Engineer: The target is a lysozyme inhibitor LprI family protein from Pseudomonadota: MGAILPVQPSHAAGFDCKYAKTQVEHLICAQPELSRLDDQVKVLYDKIQGETAGRDGETGEWRDPMAKEQTHWRETVRDRCQDAACLKSAYVARIAAMKKNWADALDPEDR

The starting nanobody, numbered sequentially along its chain, is: QVQLQESGGGLVQPGGSLRLSCAASGSTSNVKIMGWYRQAPGKQREQVATIGRRGTTNYADSVKGRFTISRDNAKNTVYLQMNSLKPEDTAVYYCNAAELFYGGEPIESWGQGTQVTVSS

Predicted structure:
């Protein structure tokens, strides 16, 4: 019997893991590697959102392109996965895409 | 709760300068974007300038080259240096702070406003 250190669940998809409802959310919360990747996405998301959200100067409407992109990815890529291997591939690709597509909103060390 | 305290407004002649300050206090850890808006009598409130935590700025076309927004993150304070002021810059200037959350709606806080009057 080996000692297993407790791994505190992280927020996944912008929620506390105690609020996980779908099978995808449960898989993310249950797998330490997926939880770590989700944390990376959240860190990148927060940094990008903080430099790119704001009100449109002409219309006055709130715009948040990072939030819109994240919702689209979550609904069309992440939540279409049926197992942990799919989720790992989706998260790895998402992190790479965020660093590439949003480089101007990130410090060099975050790329 | 985020509270905003503006200062620096007043009466100035055309061509003059003013520097506005706005200090944020309270639970400021999620304040990502700060900025200045203005509202002249009979007009809608309009964005003047915004700044992100890493210094990304946006300016209204009408103030580009004349106004400079800056931010001191350690003091949770945003500044607006207004140069070459014109009568059309006359307005109440409001400080704004936007708290941003992963997957949630932004929460905006507003100051009470400071009057800027540009007149001979």
């Amino acid at each position: 019997m080996g000692a297993i250190l407790p791994v505190q669940p992280s927020h996944a998809a912008g929620f506390d893991c105690k609020y996980a409802k779908t099978q995808v959310e449960h898989l993310i919360c249950a797998q330490p590697e997926l939880s770590r990747l989700d944390d990376q996405v959240k860190v990148l998301y927060d940094k990008i959102q903080g430099e790119t959200a704001g009100r449109d100067g002409e219309t006055g409407e709130w715009r948040d392109p990072m939030a819109k992109e994240q919702t689209h990815w979550r609904e069309t890529v992440r939540d279409r996965c049926q197992d942990a291997a799919c989720l790992k591939s989706a998260y790895v690709a998402r992190i790479a895409a965020m660093k590439k597509n949003w480089a101007d909103a990130l410090d060099p060390e975050d790329r | 709760q985020v509270q905003l305290q503006e200062s620096g407004g007043g009466l100035v002649q055309p061509g003059g300068s003013l520097r506005l300050s706005c200090a944020a206090s309270g639970s400021t850890s999620n304040v990502k974007i700060m900025g200045w808006y203005r509202q002249a009598p009979g007009k809608q409130r309009e964005q003047v300038a915004t700044i992100g935590r890493r210094g990304t700025t946006n300016y209204a076309d009408s103030v580009k080259g004349r106004f400079t927004i800056s931010r001191d993150n350690a003091k949770n304070t945003v500044y607006l240096q207004m140069n070459s002021l014109k009568p059309e810059d006359t307005a109440v200037y409001y400080c704004n702070a936007a708290e941003l959350f992963y997957g949630g709606e932004p929460i905006e806080s507003w100051g009470q406003g400071t009057q800027v009057t540009v007149s001979s």

Analyst: All structures and binding changes here are computed predictions, with no measurement to confirm them.

Engineer: The first round is K32N, in CDR1. How does it fare?

Analyst: It is inferior by the score, so the starting design stays as the parent, the design that edits build on. Binder Lys32 rests against target Gly50, whereas the asparagine variant has no reliable pose. The shorter, neutral side chain may lack the necessary reach or charge.

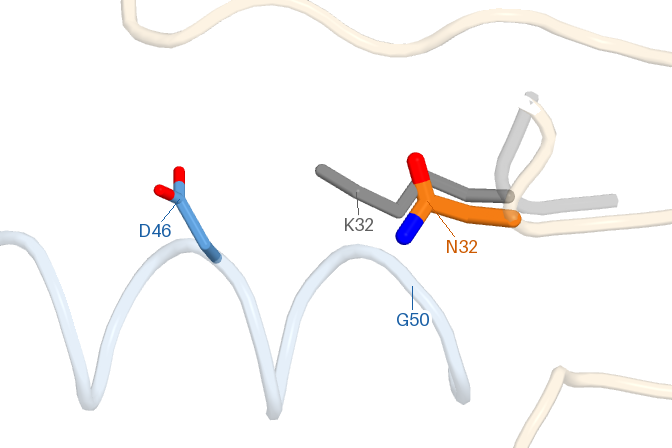
K32N beside target Asp46 and Gly50, with the old side chain gray, the new one orange and target residues blue. These views use one predicted model apiece and draw its polar contacts as dashes; the text goes by what most predictions agree on, which may be fewer bonds.

Engineer: What about G52W in CDR2, with F101T and G103Y in CDR3?

Analyst: That variant is far inferior by the score and is dropped. In the parent, Gly52 grazes target Gly50 and Glu51, Phe101 grazes target Tyr45 and Gln49, and Gly103 also brushes Tyr45. The variant cannot be placed with confidence. Replacing glycines with large rings could crowd the interface or distort the loops, but no single edit can be blamed.

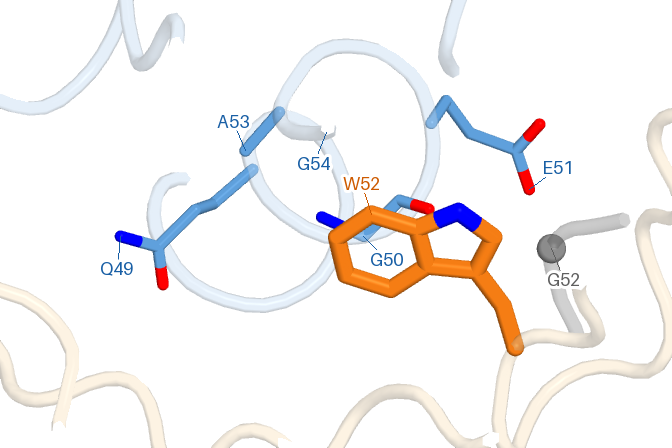
G52W with target Gln49, Gly50, Glu51, Ala53 and Gly54.

Engineer: And G52T and T56F in CDR2, plus E108D in CDR3?

Analyst: Together they are superior by the score, and all three carry forward. Binder Thr52 packs against target Glu51 and hydrogen-bonds to it. Phe56 gives up the old threonine's hydrogen bonds to Glu51, but lies against both that residue and target Asp104. Asp108 keeps the salt bridge to target Arg55 while losing touch with target Trp62.

Elsewhere, binder Gln47 meets target Gly57. Binder Ile33 leaves target Ala53, Arg53 loses its backbone hydrogen bond to Glu51, and Arg54 stops packing against target Asp107. This round cannot divide the credit among the edits.

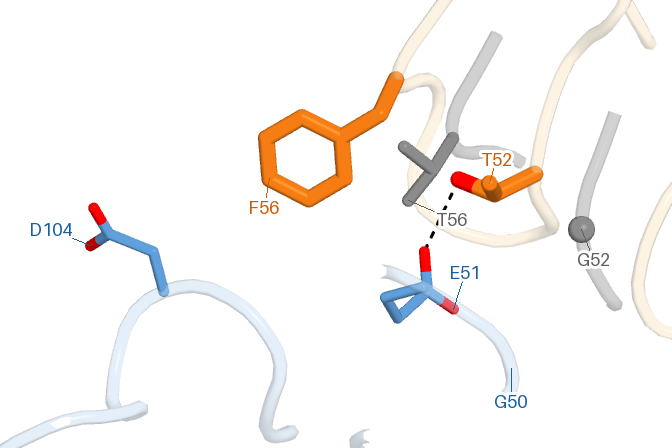
T56F and G52T with target Gly50, Glu51 and Asp104.

Engineer: What does R54L do in CDR2?

Analyst: By the score it is superior, and it becomes the parent. Binder Arg54 forms a salt bridge with target Asp107 and hydrogen-bonds to the backbone of Asp104 and Leu106, but sits near the target's positive Arg111. Leucine sheds these interactions while keeping the backbone hydrogen bond to target Glu51 and the packing against Glu51, Ala105 and Leu106. Binder Gln47 loses its contact with target Gly57. A neutral side chain plausibly suits this partly nonpolar patch and avoids the repulsion.

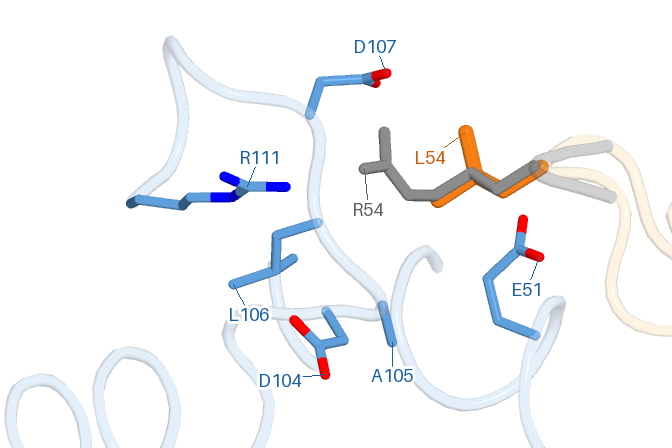
R54L with target Glu51, Asp104, Ala105, Leu106, Asp107 and Arg111.

Engineer: How does the neighboring edit R53K compare?

Analyst: It is inferior by the score, so arginine stays. In this parent, binder Arg53 makes the salt bridge with target Asp107. Lysine only skims target Glu51, and binder Phe56 loses target Asp104. Positive charge alone seems insufficient; arginine's longer reach and broader charged group may matter.

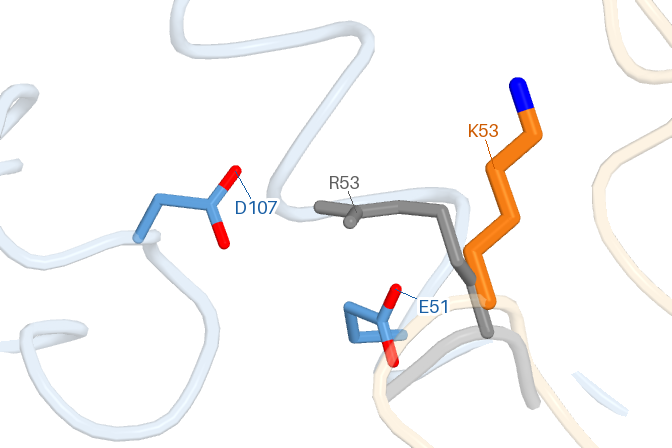
R53K with target Glu51 and Asp107.

Engineer: What happens with R53N, F56L and N58T, all in CDR2?

Analyst: The combination is far inferior by the score, and the parent stands. No dependable pose emerges. The edits replace binder Arg53, which pairs with target Asp107, Phe56, which covers target Glu51 and Asp104, and Asn58, which hardly reaches target Arg55. Losing the charge and the ring could both hurt, though their effects are not separated.

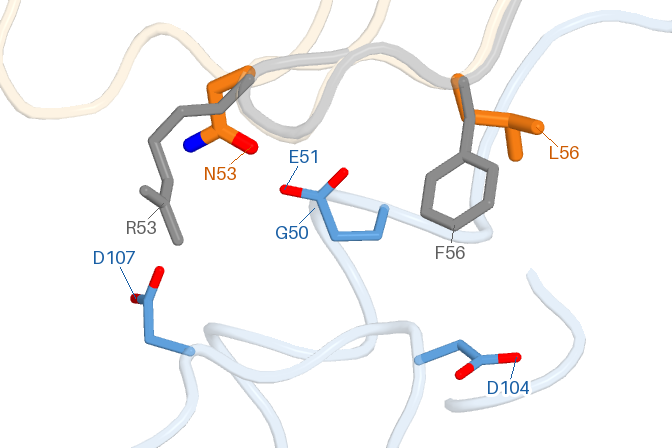
F56L and R53N laid onto the parent's pose, with target Gly50, Glu51, Asp104 and Asp107.

Engineer: And T52R, R53S and F56R in the same loop?

Analyst: Far inferior by the score, so none is kept. The parent's threonine hydrogen bond to target Glu51, salt bridge to Asp107 and ring against Asp104 all depend on the replaced side chains, and the variant has no convincing placement. Offering arginines to an acidic surface apparently cannot substitute for that geometry.

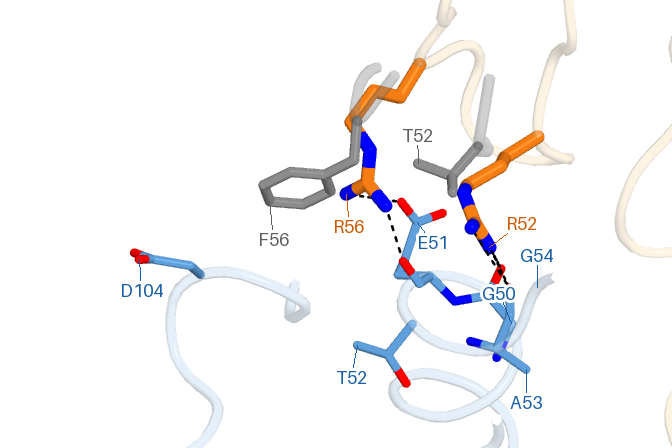
T52R and F56R with target Gly50, Glu51, Thr52, Ala53, Gly54 and Asp104.

Engineer: How does F101L in CDR3 turn out?

Analyst: It is about level by the score and is not adopted. Binder Phe101 only brushes target Gln49, and leucine makes no lasting contact, so the ring seems to contribute little. Binder Asp61 also comes near the like-charged target Glu58, without an evident net cost.

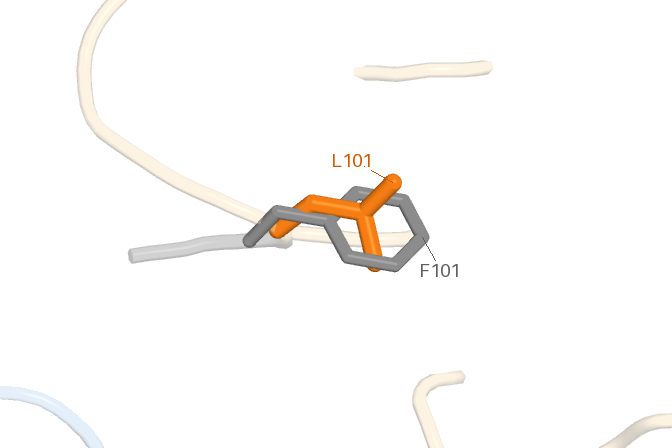
F101L, with no target residue close enough to draw.

Engineer: Back in CDR2, what about L54A?

Analyst: By the score it is far inferior, so leucine remains. Binder Leu54 nestles against target Glu51, Ala105 and Leu106, while the alanine variant has no reliable pose. Alanine could still offer the backbone hydrogen bond to Glu51, which suggests that the missing side-chain packing is what matters.

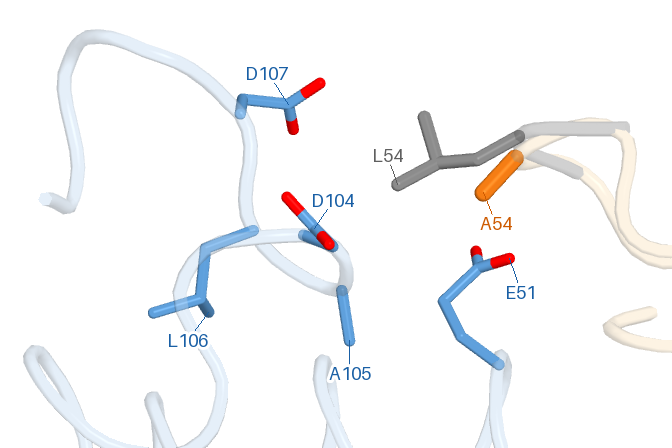
L54A laid onto the parent's pose, with target Glu51, Asp104, Ala105, Leu106 and Asp107.

Engineer: What comes of A98I in CDR3?

Analyst: It is superior by the score and gives a new parent. Binder Ala98 touches target Trp62 in the starting design but has no stable contact by this round. Isoleucine packs against both Trp62 and target Arg55, and the binder's framework Gln47 regains target Gly57. The larger hydrophobic side chain probably fills space that alanine leaves open.

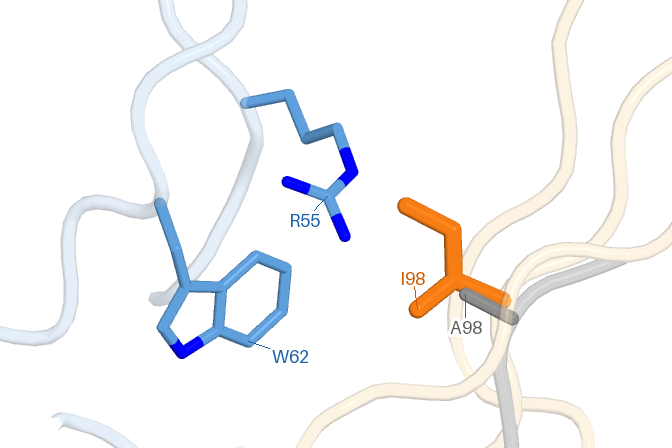
A98I with target Arg55 and Trp62.

Engineer: T52G restores the original CDR2 glycine. What is the result?

Analyst: It is far inferior by the score, and threonine is retained. Glycine has no side chain to pack against or hydrogen-bond with target Glu51, and the pose becomes uncertain. This isolates binder Thr52 as important in this parent. The starting design may tolerate glycine because its Thr56 bonds to Glu51 instead.

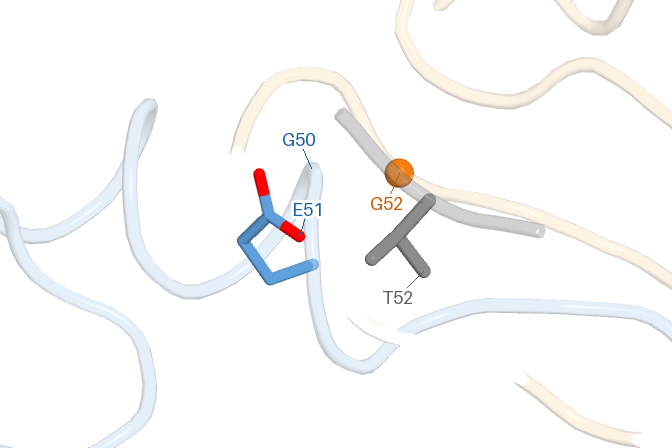
T52G with target Gly50 and Glu51.

Engineer: And I107A in CDR3?

Analyst: The score is essentially unchanged, so the parent stays. Neither isoleucine nor alanine holds a contact with the target here, which fits the indifference to size.

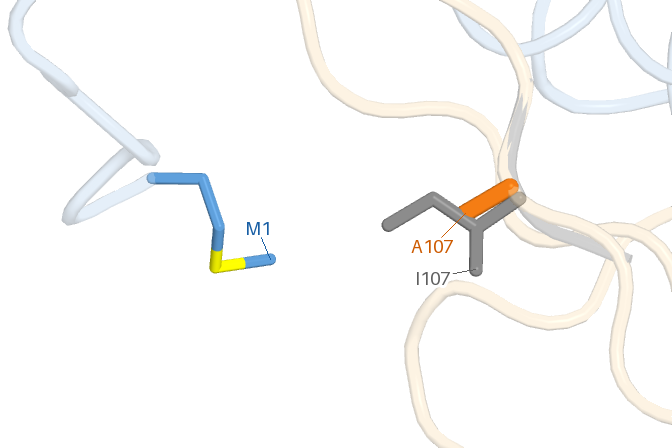
I107A with target Met1.

Engineer: E99R reverses a charge in CDR3. How does it do?

Analyst: It roughly ties the parent by the score and is not carried forward. Neither side chain engages the target consistently, so the charge probably has little bearing on the interface.

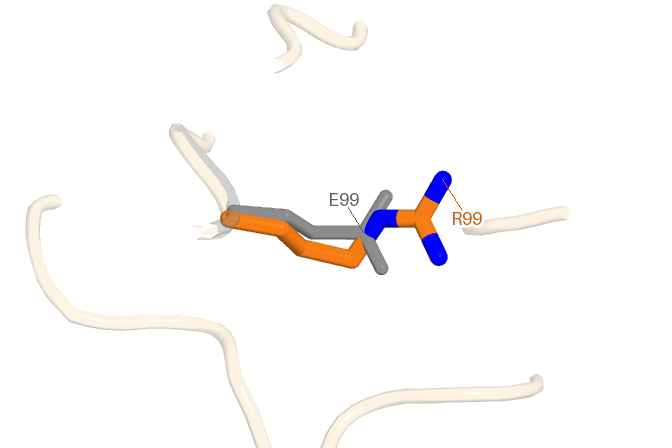
E99R, with no target residue near enough to show.

Engineer: What about L54Y in CDR2?

Analyst: That edit is far inferior by the score and is discarded. Tyrosine keeps the backbone hydrogen bond and packing with target Glu51 but loses Ala105 and Leu106. Binder Arg53 also loses its salt bridge to target Asp107, and binder Tyr102 leaves target Lys42. Taken with arginine and alanine, this suggests the site prefers a medium-sized aliphatic side chain.

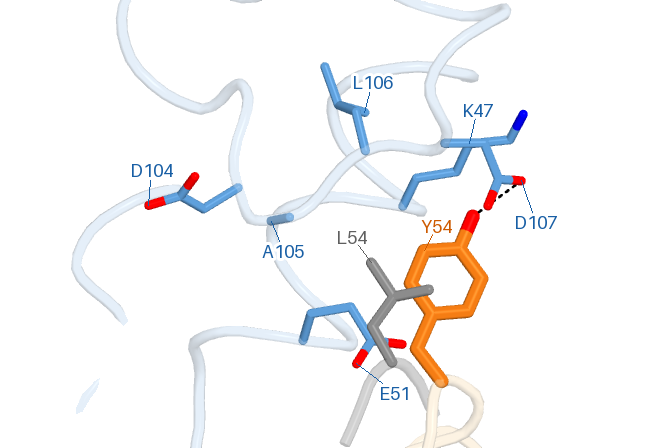
L54Y with target Lys47, Glu51, Asp104, Ala105, Leu106 and Asp107.

Engineer: How does L100I in CDR3 compare?

Analyst: It is comparable by the score, and leucine stays. Binder Leu100 lies against target Gln49 and Trp62, while isoleucine keeps only Trp62. The Gln49 contact therefore looks dispensable when a similar side chain still meets the tryptophan.

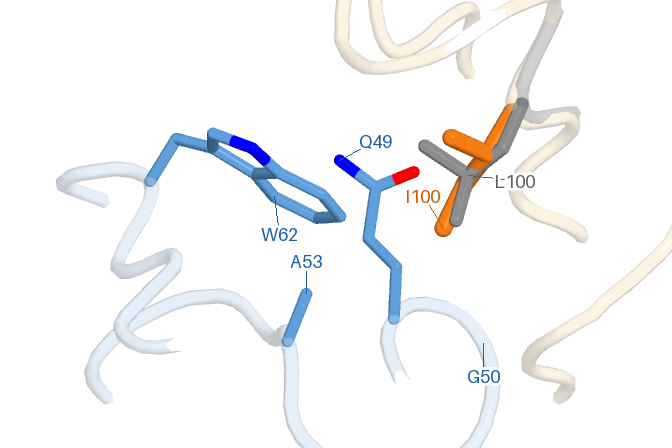
L100I with target Gln49, Gly50, Ala53 and Trp62.

Engineer: And L100F at the same position?

Analyst: By the score it is far inferior, so the parent holds. Phenylalanine keeps target Gln49 and Trp62 and adds Gly50 and Ala53. However, binder Ile33 loses Trp62, Ile98 loses target Arg55, and Gln47 loses its hydrogen bond to that arginine's backbone. Binder Asp61 also approaches the like-charged target Glu58. The ring seems to gain its own contacts at the expense of the surrounding fit.

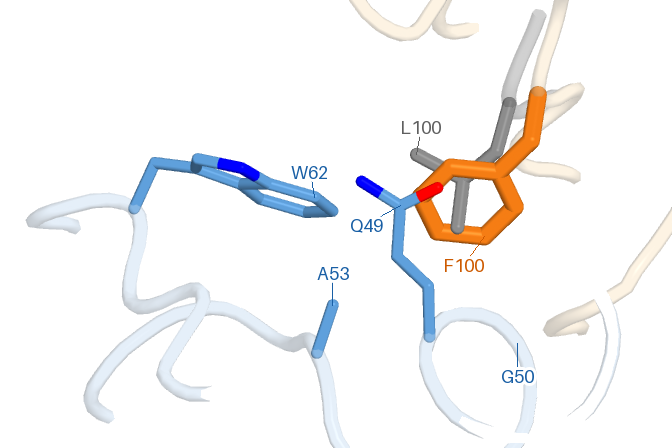
L100F with target Gln49, Gly50, Ala53 and Trp62.

Engineer: Which design is best overall?

Analyst: The one carrying G52T, R54L, T56F, A98I and E108D. It is far superior to the start by the score, and its interface is predicted with confidence. Its sequence is: QVQLQESGGGLVQPGGSLRLSCAASGSTSNVKIMGWYRQAPGKQREQVATITRLGFTNYADSVKGRFTISRDNAKNTVYLQMNSLKPEDTAVYYCNAIELFYGGEPIDSWGQGTQVTVSS

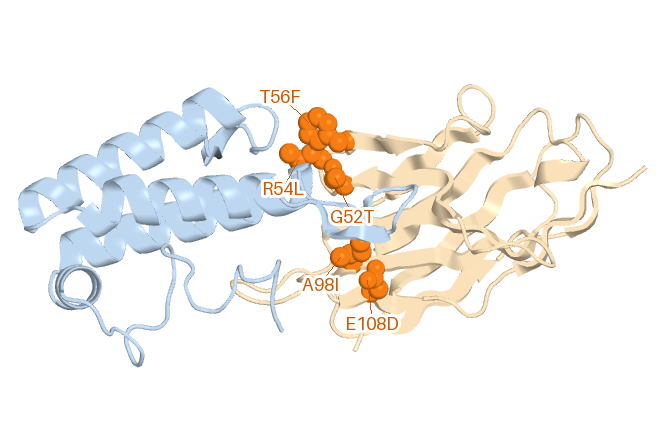
The whole final complex, with the target pale blue, the binder pale orange and side chains that differ from the start as orange spheres.

Engineer: What does this target want from a binder?

Analyst: The predictions favor a CDR2 fitted around target Glu51 and the stretch from Asp104 to Asp107. That means a small hydrogen-bonding threonine at binder position 52, arginine at 53 to reach Asp107, and leucine at 54 against Ala105 and Leu106. Binder Phe56 adds aromatic packing, though its benefit is never isolated.

They also favor hydrophobic packing around target Trp62, supplied by binder Ile33, Ile98, Pro106 and leucine or isoleucine at 100. Binder Asp108, Gln47 and Ile98 hold target Arg55. Along the target's helix, binder Lys32 pairs with Asp46, and binder Tyr102 rests against Lys42 and Tyr45.

For predicted binding, avoid stripping the side chain at 52 or 54, putting aromatic rings at 54 or 100, or trading Arg53 for lysine or Lys32 for asparagine. The single edits at binder positions 99, 101 and 107, which scarcely meet the target, make little difference.